# Side-chain replacements in a nanobody against a DUF3224 protein

The target is a DUF3224 domain-containing protein from Alteromonadales.

Target sequence: MEHQGSFSIQKWDEDVLTERGEGVKTTQAIIKQAYEGAMAGGSEVAFLMSYQSSAQAVFTGFESFVGAINGLRGSVTFQHSGRFDNGIASSEFVSIPASTTGELSGKHITGRFTSGEAGIARYEISVSS

Starting nanobody, numbered sequentially along the chain: QVQLQESGGGLVQPGGSLRLSCAASGRIDSSYVMSWFRQAPGKEREFVAVAYGNVDKTFYADSVQGRFTVSRDDAKNTVYLQMNSLKPEDTAVYYCAIAGGAGPGTAGTYWGQGTQVTVSS

Co-folded model of the target and the binder:
Amino acid sequence: MEHQGSFSIQKWDEDVLTERGEGVKTTQAIIKQAYEGAMAGGSEVAFLMSYQSSAQAVFTGFESFVGAINGLRGSVTFQHSGRFDNGIASSEFVSIPASTTGELSGKHITGRFTSGEAGIARYEISVSS
Amino acid sequence: QVQLQESGGGLVQPGGSLRLSCAASGRIDSSYVMSWFRQAPGKEREFVAVAYGNVDKTFYADSVQGRFTVSRDDAKNTVYLQMNSLKPEDTAVYYCAIAGGAGPGTAGTYWGQGTQVTVSS
Repeated sequence: MEHQGSFSIQKWDEDVLTERGEGVKTTQAIIKQAYEGAMAGGSEVAFLMSYQSSAQAVFTGFESFVGAINGLRGSVTFQHSGRFDNGIASSEFVSIPASTTGELSGKHITGRFTSGEAGIARYEISVSS
Repeated sequence: QVQLQESGGGLVQPGGSLRLSCAASGRIDSSYVMSWFRQAPGKEREFVAVAYGNVDKTFYADSVQGRFTVSRDDAKNTVYLQMNSLKPEDTAVYYCAIAGGAGPGTAGTYWGQGTQVTVSS
């Protein structure tokens, strides 16, 4: 059974919430993603970003996924904790209990992604009941 | 597979400008992420800039923010780094890197050979 894949960023809207200069700011990012591999479908992410410099941030937020995971169709919300560090993004994420629908109902999903050098987004997941 | 060749480096006085180019010999499209890195003698390679071509997002290291601009010419299959207000601290070999592909079997980072930039009076 596939446990990995990649995603591409389809849209990235970002609004500044507070700004203190020299790249130190908080923002809200709304990002649309397209998944291939073990997850196939689309998602919308709402992240709160805390930049400590122009290209270094930590972030948290939620991702609403719709599609198939290992061929099981449905939807799920993931909670993320991650960072962006000079062209490398990474996050650990977990499905929110009771957010699964359809064939995903009752599944628990955890995972991580990393963009590696130059921004390739690859993810790995574990699915359990 | 993508092959990359940097050019445009050279010797320049402090306060001067250079434009680096990175020509790709393979197919690249907007889903590819393009980055510039640099390495001074005896130091670790450090991030300079990244561009997410399909979503019009760029990020710069604090040390170059406001002085460097990354851009892309899809007709020439080339990406650029415009470097203004150069300082001696910018002296390094500059590398471009392109990473892309969504999906299994396409993940990978391609690096150029590097081009030397020397900022000295």

Nothing here is measured in a lab: every structure is computed, and every effect is judged from a predicted interface.

## 1. Ala99Arg

The binder's Ala99, in CDR3, rests against target Ala118 and Ile120. Does Ala99Arg leave binding intact?

No, it is predicted to impair binding, and the starting sequence remains the working design. The mutant has no reliable modelled placement on the target. A long, charged side chain probably fits poorly against this small nonpolar patch.

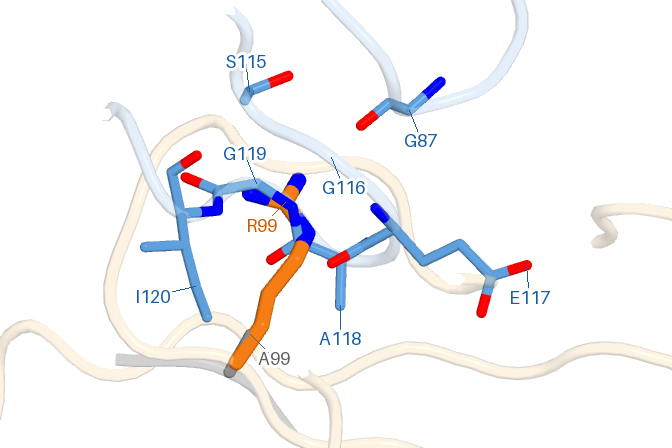
Ala99Arg near target Ala118 and Ile120, with the old side chain gray, the new one orange and target residues blue. Each close-up shows one of several predicted models, with close polar atoms joined by dashes; the discussion ignores those that don't recur across predictions.

## 2. Gly101Glu and Gly103Glu

In CDR3, Gly101 has no consistent target contact, while Gly103 grazes target Ser6 and Glu36. What would you anticipate from replacing both with glutamate?

A decline in predicted binding, so neither is kept. No dependable complex emerges. Repulsion from target Glu36 or lost glycine flexibility could be responsible, but the two replacements cannot be judged separately.

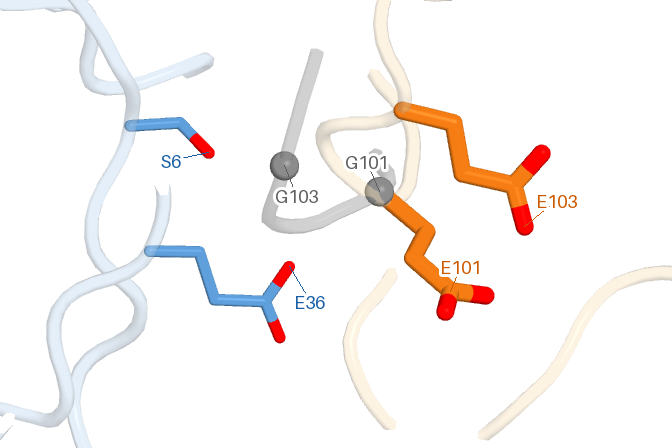
Gly101Glu and Gly103Glu with target Ser6 and Glu36.

## 3. Phe59Met and Ala97Trp

Phe59, in CDR2, lies against target Trp12, Tyr51 and Phe84, and Ala97, in CDR3, brushes target Ala118. Do Phe59Met and Ala97Trp together compromise binding?

Yes, predicted binding falls, and the pair is dropped. The mutant's position on the target is uncertain. Methionine may fill the aromatic cluster poorly, tryptophan may be too bulky, or both.

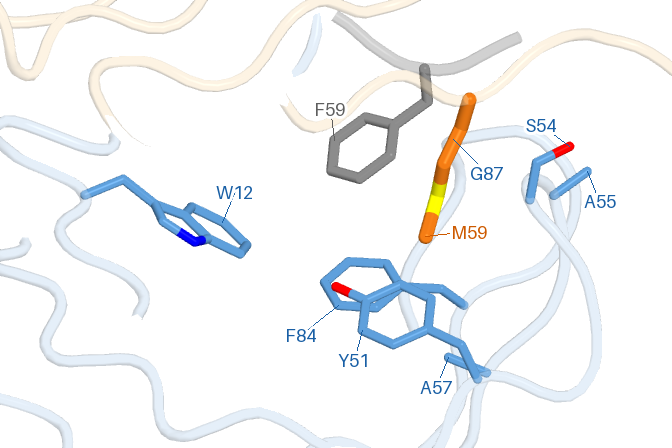
Phe59Met among target Trp12, Tyr51 and Phe84.

## 4. Gly108Tyr

The binder's Gly108, in CDR3, only just reaches target Ile120. Is Gly108Tyr bad news for binding?

Yes, binding is expected to suffer, and glycine stays. The mutant finds no convincing modelled fit. A large, rigid ring may crowd the target near Ile120 or reshape CDR3.

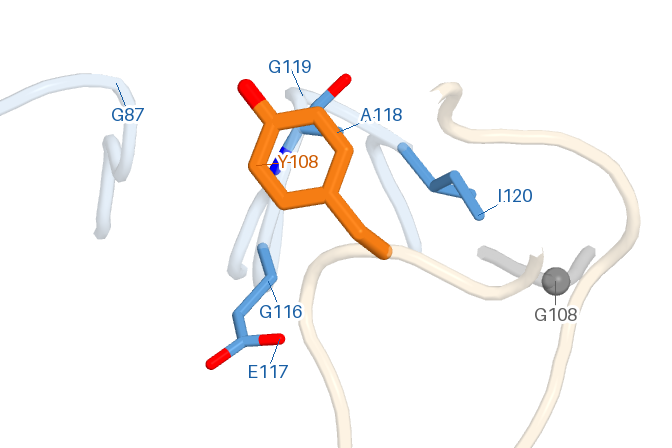
Gly108Tyr beside target Ala118, Gly119 and Ile120.

## 5. Gly108Phe

Phenylalanine now takes the place of the same glycine at the edge of target Ile120. Is Gly108Phe an upgrade?

No, it is a predicted downgrade and is set aside. Again the complex is uncertain. Since both aromatic residues fare poorly, the ring is a likelier problem than tyrosine's hydroxyl.

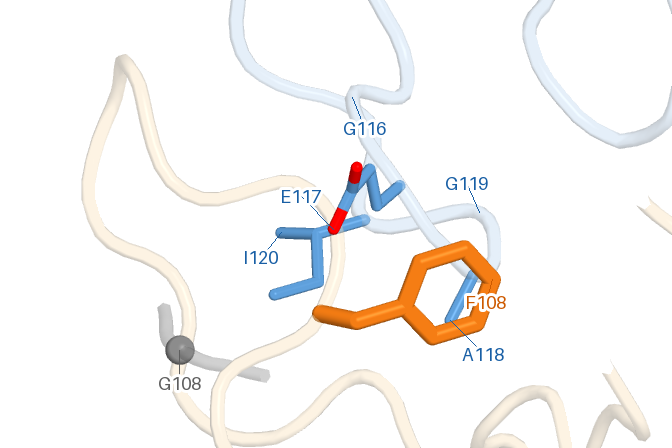
Gly108Phe beside target Glu117, Ala118 and Ile120.

## 6. Asp56Gln

Asp56, in CDR2, makes no lasting contact with the target. Does Asp56Gln leave binding intact?

Yes, and predicted binding improves, making this the working design. Gln56 lightly touches target Trp12 and Asp13. Binder Gly103 gains a backbone hydrogen bond to target Glu36, and target Ala118 trades contact with binder Val33 for Thr109. Removing a negative charge near target Asp13 plausibly helps.

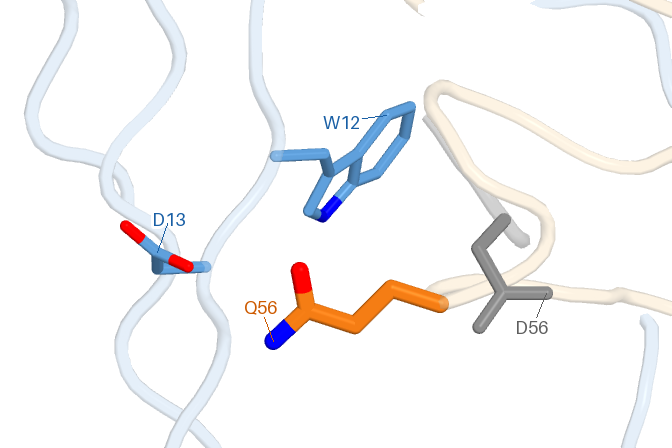
Asp56Gln next to target Trp12 and Asp13.

## 7. Pro104Leu

Pro104, in CDR3, skims target Glu36. What would you anticipate from Pro104Leu?

A large improvement in predicted binding, and it joins Gln56 in the working design. Leu104 itself only grazes target Ser6 and Arg122. Elsewhere, binder Val50 meets target Phe84 and binder Lys57 hydrogen-bonds to target Tyr51, although some contacts around target Glu117 to Ile120 are lost. Releasing proline's backbone constraint may let the whole binder settle better.

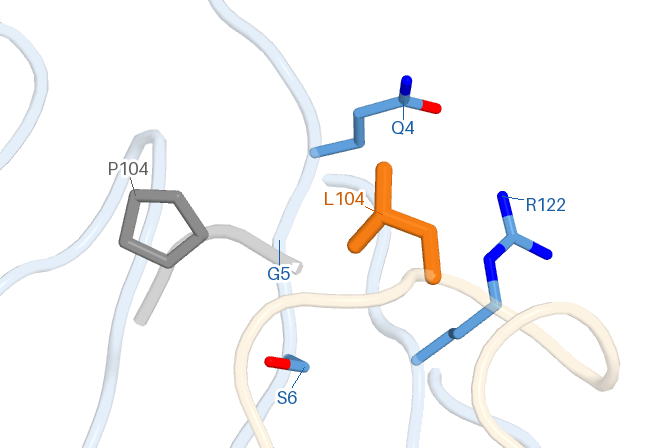
Pro104Leu near target Gly5, Ser6 and Arg122.

## 8. Ala97Pro

Ala97, at the base of CDR3, makes faint contact with target Ala118. Does Ala97Pro compromise binding?

Yes, the prediction is poorer, so alanine stays. Pro97 holds no steady target contact, and binder Phe37 and Trp111 lose target Ala118, though binder Gln56 gains a hydrogen bond to the backbone of target Gln10. Proline may distort the strand that supports CDR3.

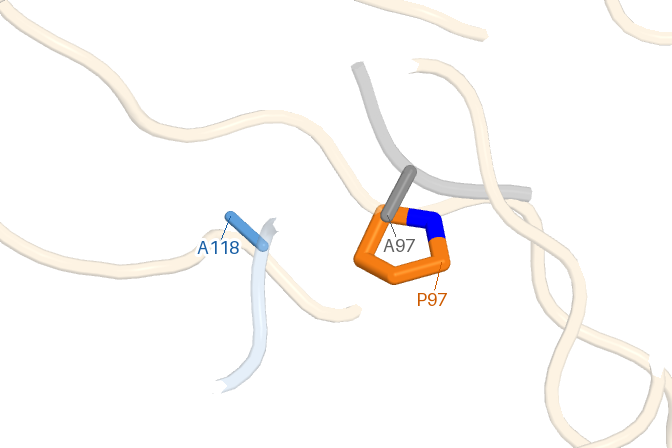
Ala97Pro near target Ala118.

## 9. Phe59Tyr

Binder Phe59 sits among target Trp12, Tyr51 and Phe84. Is Phe59Tyr, which adds a single hydroxyl, bad news for binding?

Yes, predicted binding suffers badly, and phenylalanine is retained. No trustworthy bound arrangement appears. The aromatic cluster may offer the hydroxyl neither room nor a hydrogen-bonding partner.

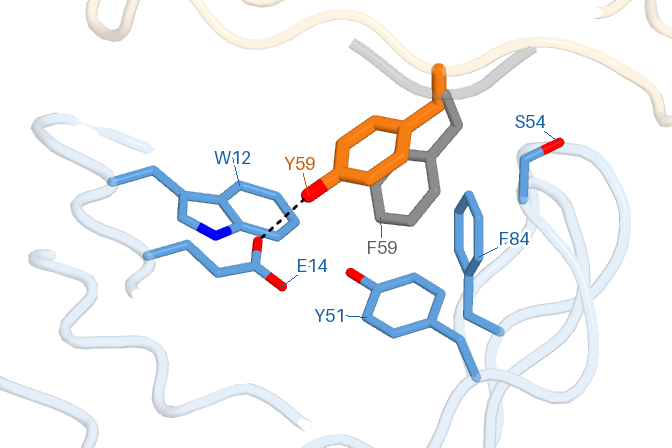
Phe59Tyr with target Trp12, Glu14, Tyr51 and Phe84.

## 10. Gly105Lys and Gly108Arg

In the working design's CDR3, Gly105 brushes target Arg122 and Gly108 has no regular target contact. Are Gly105Lys and Gly108Arg together an upgrade?

Yes, a predicted upgrade, and both are carried forward. Neither new side chain steadily touches the target, but binder Ala107 gains a backbone hydrogen bond to target Arg122. The pair may favor a useful loop shape or complement the target's net negative charge. Neither replacement can be credited alone.

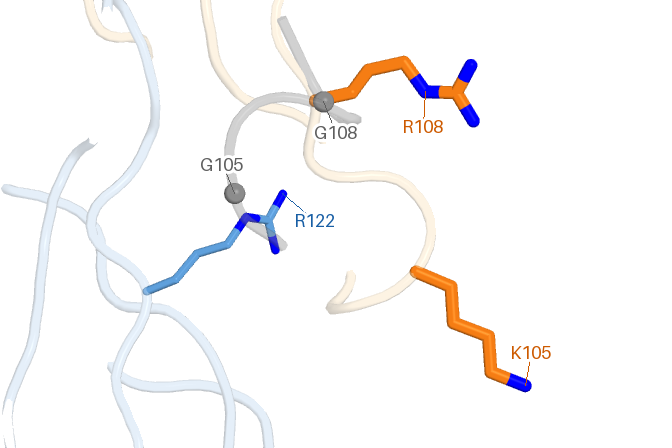
Gly105Lys and Gly108Arg with target Arg122.

## 11. Phe59Ala

The ring of binder Phe59 still contacts target Trp12, Tyr51 and Phe84. Does Phe59Ala leave binding intact?

No, it severely impairs predicted binding and is discarded. The mutant cannot be placed with confidence. A methyl group probably leaves a gap where the ring bridges three aromatic residues.

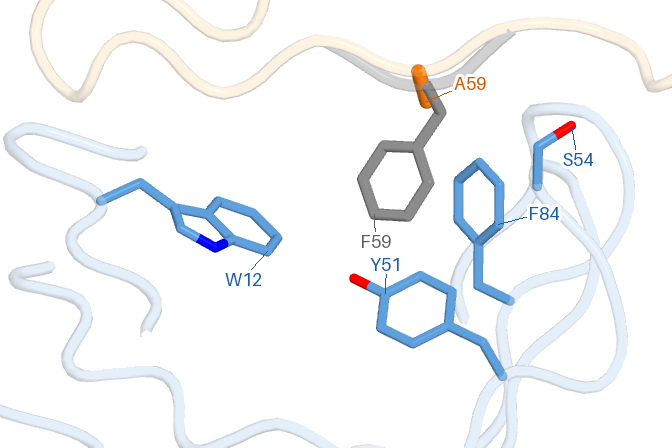
Phe59Ala facing target Trp12, Tyr51 and Phe84.

## 12. Tyr52Phe

Tyr52, in CDR2, presses against target Ile9 and Trp12. What would you anticipate from Tyr52Phe?

A steep decline in predicted binding, so tyrosine stays. Phe52 keeps both contacts, yet the binder shifts: its Val50, Gln56 and Lys57 lose their links to target Phe84, Lys11 and Tyr51, respectively. The hydroxyl seems to matter, but the contacts of Tyr52 do not show why.

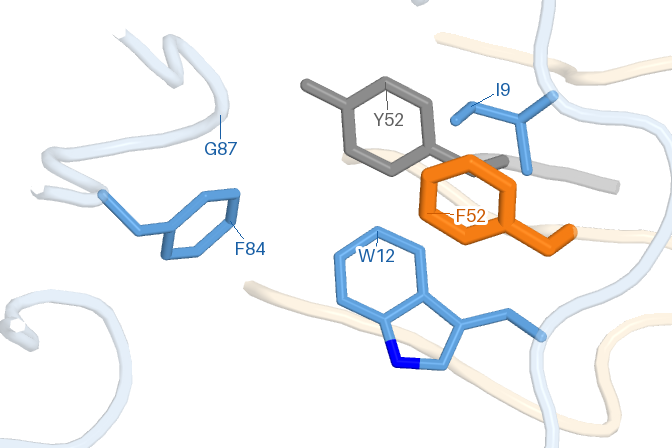
Tyr52Phe against target Ile9 and Trp12.

## 13. Gln56Asp

Binder Gln56 now rests on target Lys11 and hydrogen-bonds to the backbone of target Trp12. Does reverting it with Gln56Asp compromise binding?

Yes, predicted binding drops sharply, and glutamine is kept. Asp56 loses both contacts. Binder Asn54 and Val55 gain contacts along the same target strand, but the links to target Tyr51 from Lys57 and to target Phe84 from Val50 disappear. Aspartate is shorter, charged and unable to donate a side-chain hydrogen bond, which may explain the loss.

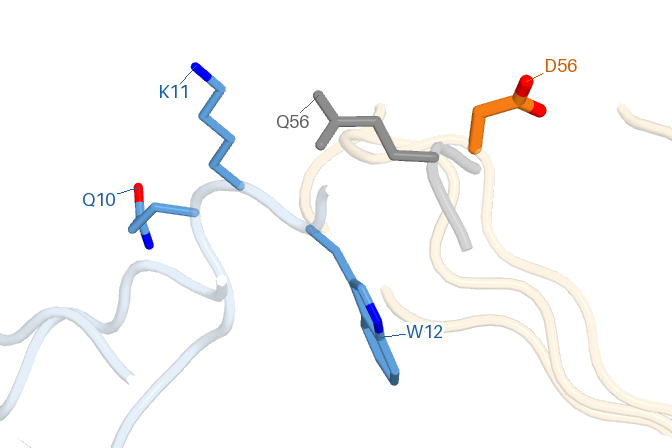
Gln56Asp alongside target Gln10, Lys11 and Trp12.

## 14. Thr109Leu

Thr109, in CDR3, sits against target Ala118. Is Thr109Leu bad news for binding?

Yes, modelled binding suffers, and threonine remains. Leu109 touches target Glu117 as well as Ala118, so wider contact does not guarantee a better design. A larger, purely nonpolar side chain may be a poor neighbor for that glutamate.

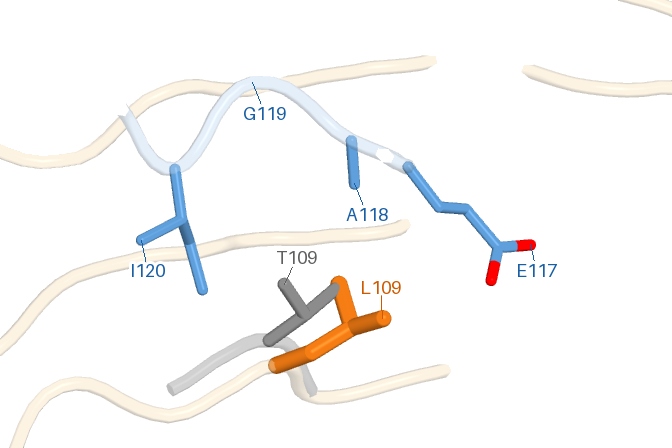
Thr109Leu beside target Glu117 and Ala118.

## 15. Phe59Leu and Leu104Asn

Binder Phe59 contacts target Trp12, Tyr51 and Phe84. Binder Leu104 now lies on target Gly5 and hydrogen-bonds through its backbone to target Glu36. Are Phe59Leu and Leu104Asn together an upgrade?

No, they are a major predicted downgrade, and neither is adopted. Leu59 keeps only target Phe84, while Asn104 merely grazes target Glu36. Both sites lose contacts, so either or both could be responsible.

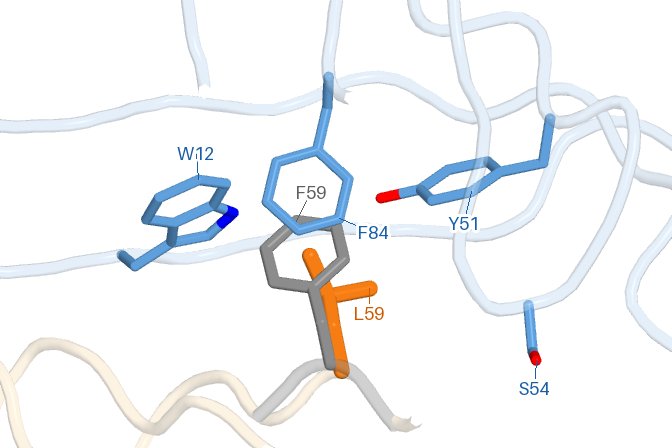
Phe59Leu with target Trp12, Tyr51 and Phe84.

## 16. Val33Thr

Val33, in CDR1, lightly touches target Gly119. Does Val33Thr leave binding intact?

No, predicted binding is greatly impaired, so valine stays. Thr33 brushes target Ala118, which gains contact with binder Ala99 but loses binder Phe37. Binder Val50 and Gln56 also part from target Phe84 and Lys11. Threonine resembles valine in shape, so its polarity may be what unsettles the surrounding packing.

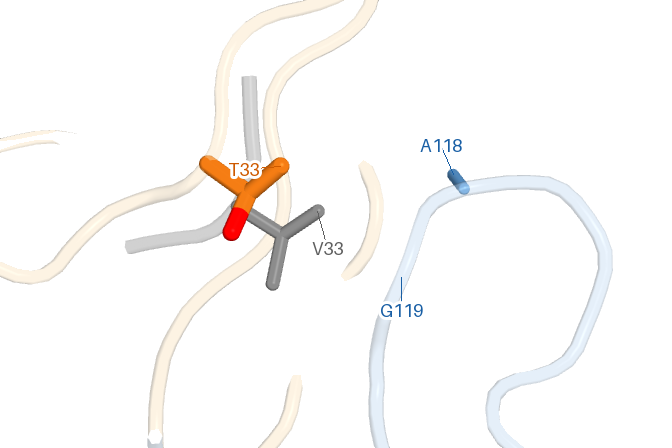
Val33Thr near target Ala118 and Gly119.

## 17. Gln56Asp and Leu104Glu

Binder Gln56 engages target Lys11 and Trp12, and binder Leu104 engages target Gly5 and Glu36. What would you anticipate from combining Gln56Asp with Leu104Glu?

A large decline in predicted binding, leaving the working design unchanged. Asp56 has no stable target contact, and Glu104 only skims target Ser6. Repulsion from target Glu36 is plausible, but Gln56Asp alone already causes a large predicted loss, so the glutamate's share is unknown.

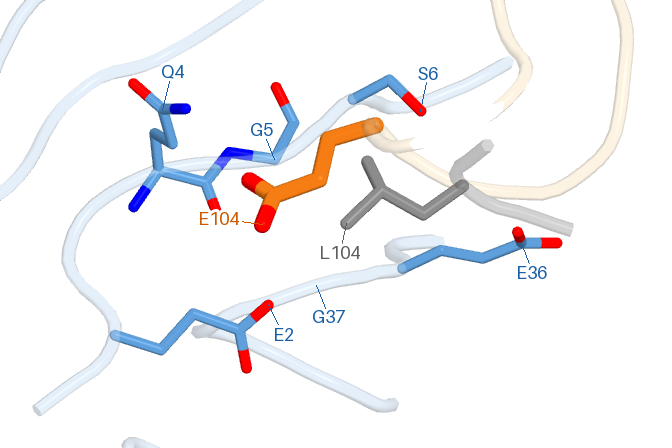
Leu104Glu near target Gly5, Ser6 and Glu36.

## Which design comes out best?

Mutant 10 does, carrying Asp56Gln, Pro104Leu, Gly105Lys and Gly108Arg. Its interface is confidently modelled, and its predicted binding is far better than the starting nanobody's.

Final sequence: QVQLQESGGGLVQPGGSLRLSCAASGRIDSSYVMSWFRQAPGKEREFVAVAYGNVQKTFYADSVQGRFTVSRDDAKNTVYLQMNSLKPEDTAVYYCAIAGGAGLKTARTYWGQGTQVTVSS

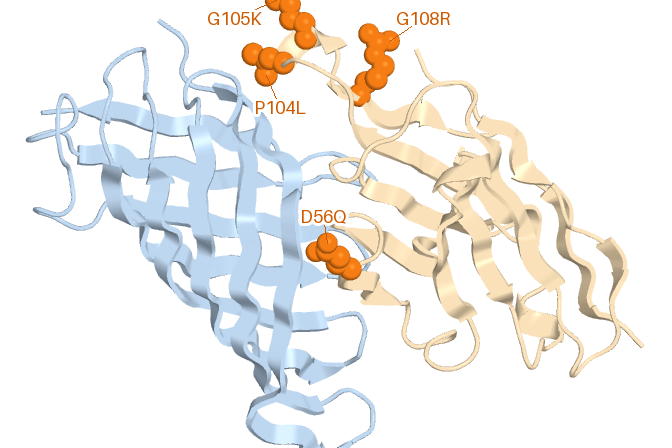
The final complex, with the target pale blue, the binder pale orange and the side chains that differ from the start as orange spheres.

## What does this target want from a binder?

The predictions favor an aromatic core in CDR2: phenylalanine at binder position 59 against target Trp12, Tyr51 and Phe84, and tyrosine at 52 against target Ile9 and Trp12. Even adding or removing a hydroxyl at these positions is costly. At 56, they prefer neutral glutamine, which reaches the backbone of target Trp12.

Near target Glu117 to Ile120, they favor compact binder residues: Val33, Ala97, Ala99 and Thr109. They also prefer leucine to proline at 104, with CDR3 backbone hydrogen bonds to target Glu36 and Arg122. Lys105 and Arg108 help as a pair.

The modelled interface also includes salt bridges from binder Arg45 to target Glu117 and from binder Lys57 to target Glu14, hydrogen bonds from binder Asp62 around target Ser54, and binder Phe47 against target Asn86 and Gly87. None of these binder residues is varied, so their importance is untested.

The predictions argue against threonine at 33, aspartate at 56, proline at 97, arginine at 99, aromatic rings at 108 and leucine at 109. Added glutamates at 101, 103 and 104 also appear unfavorable, though each is tested only alongside another replacement.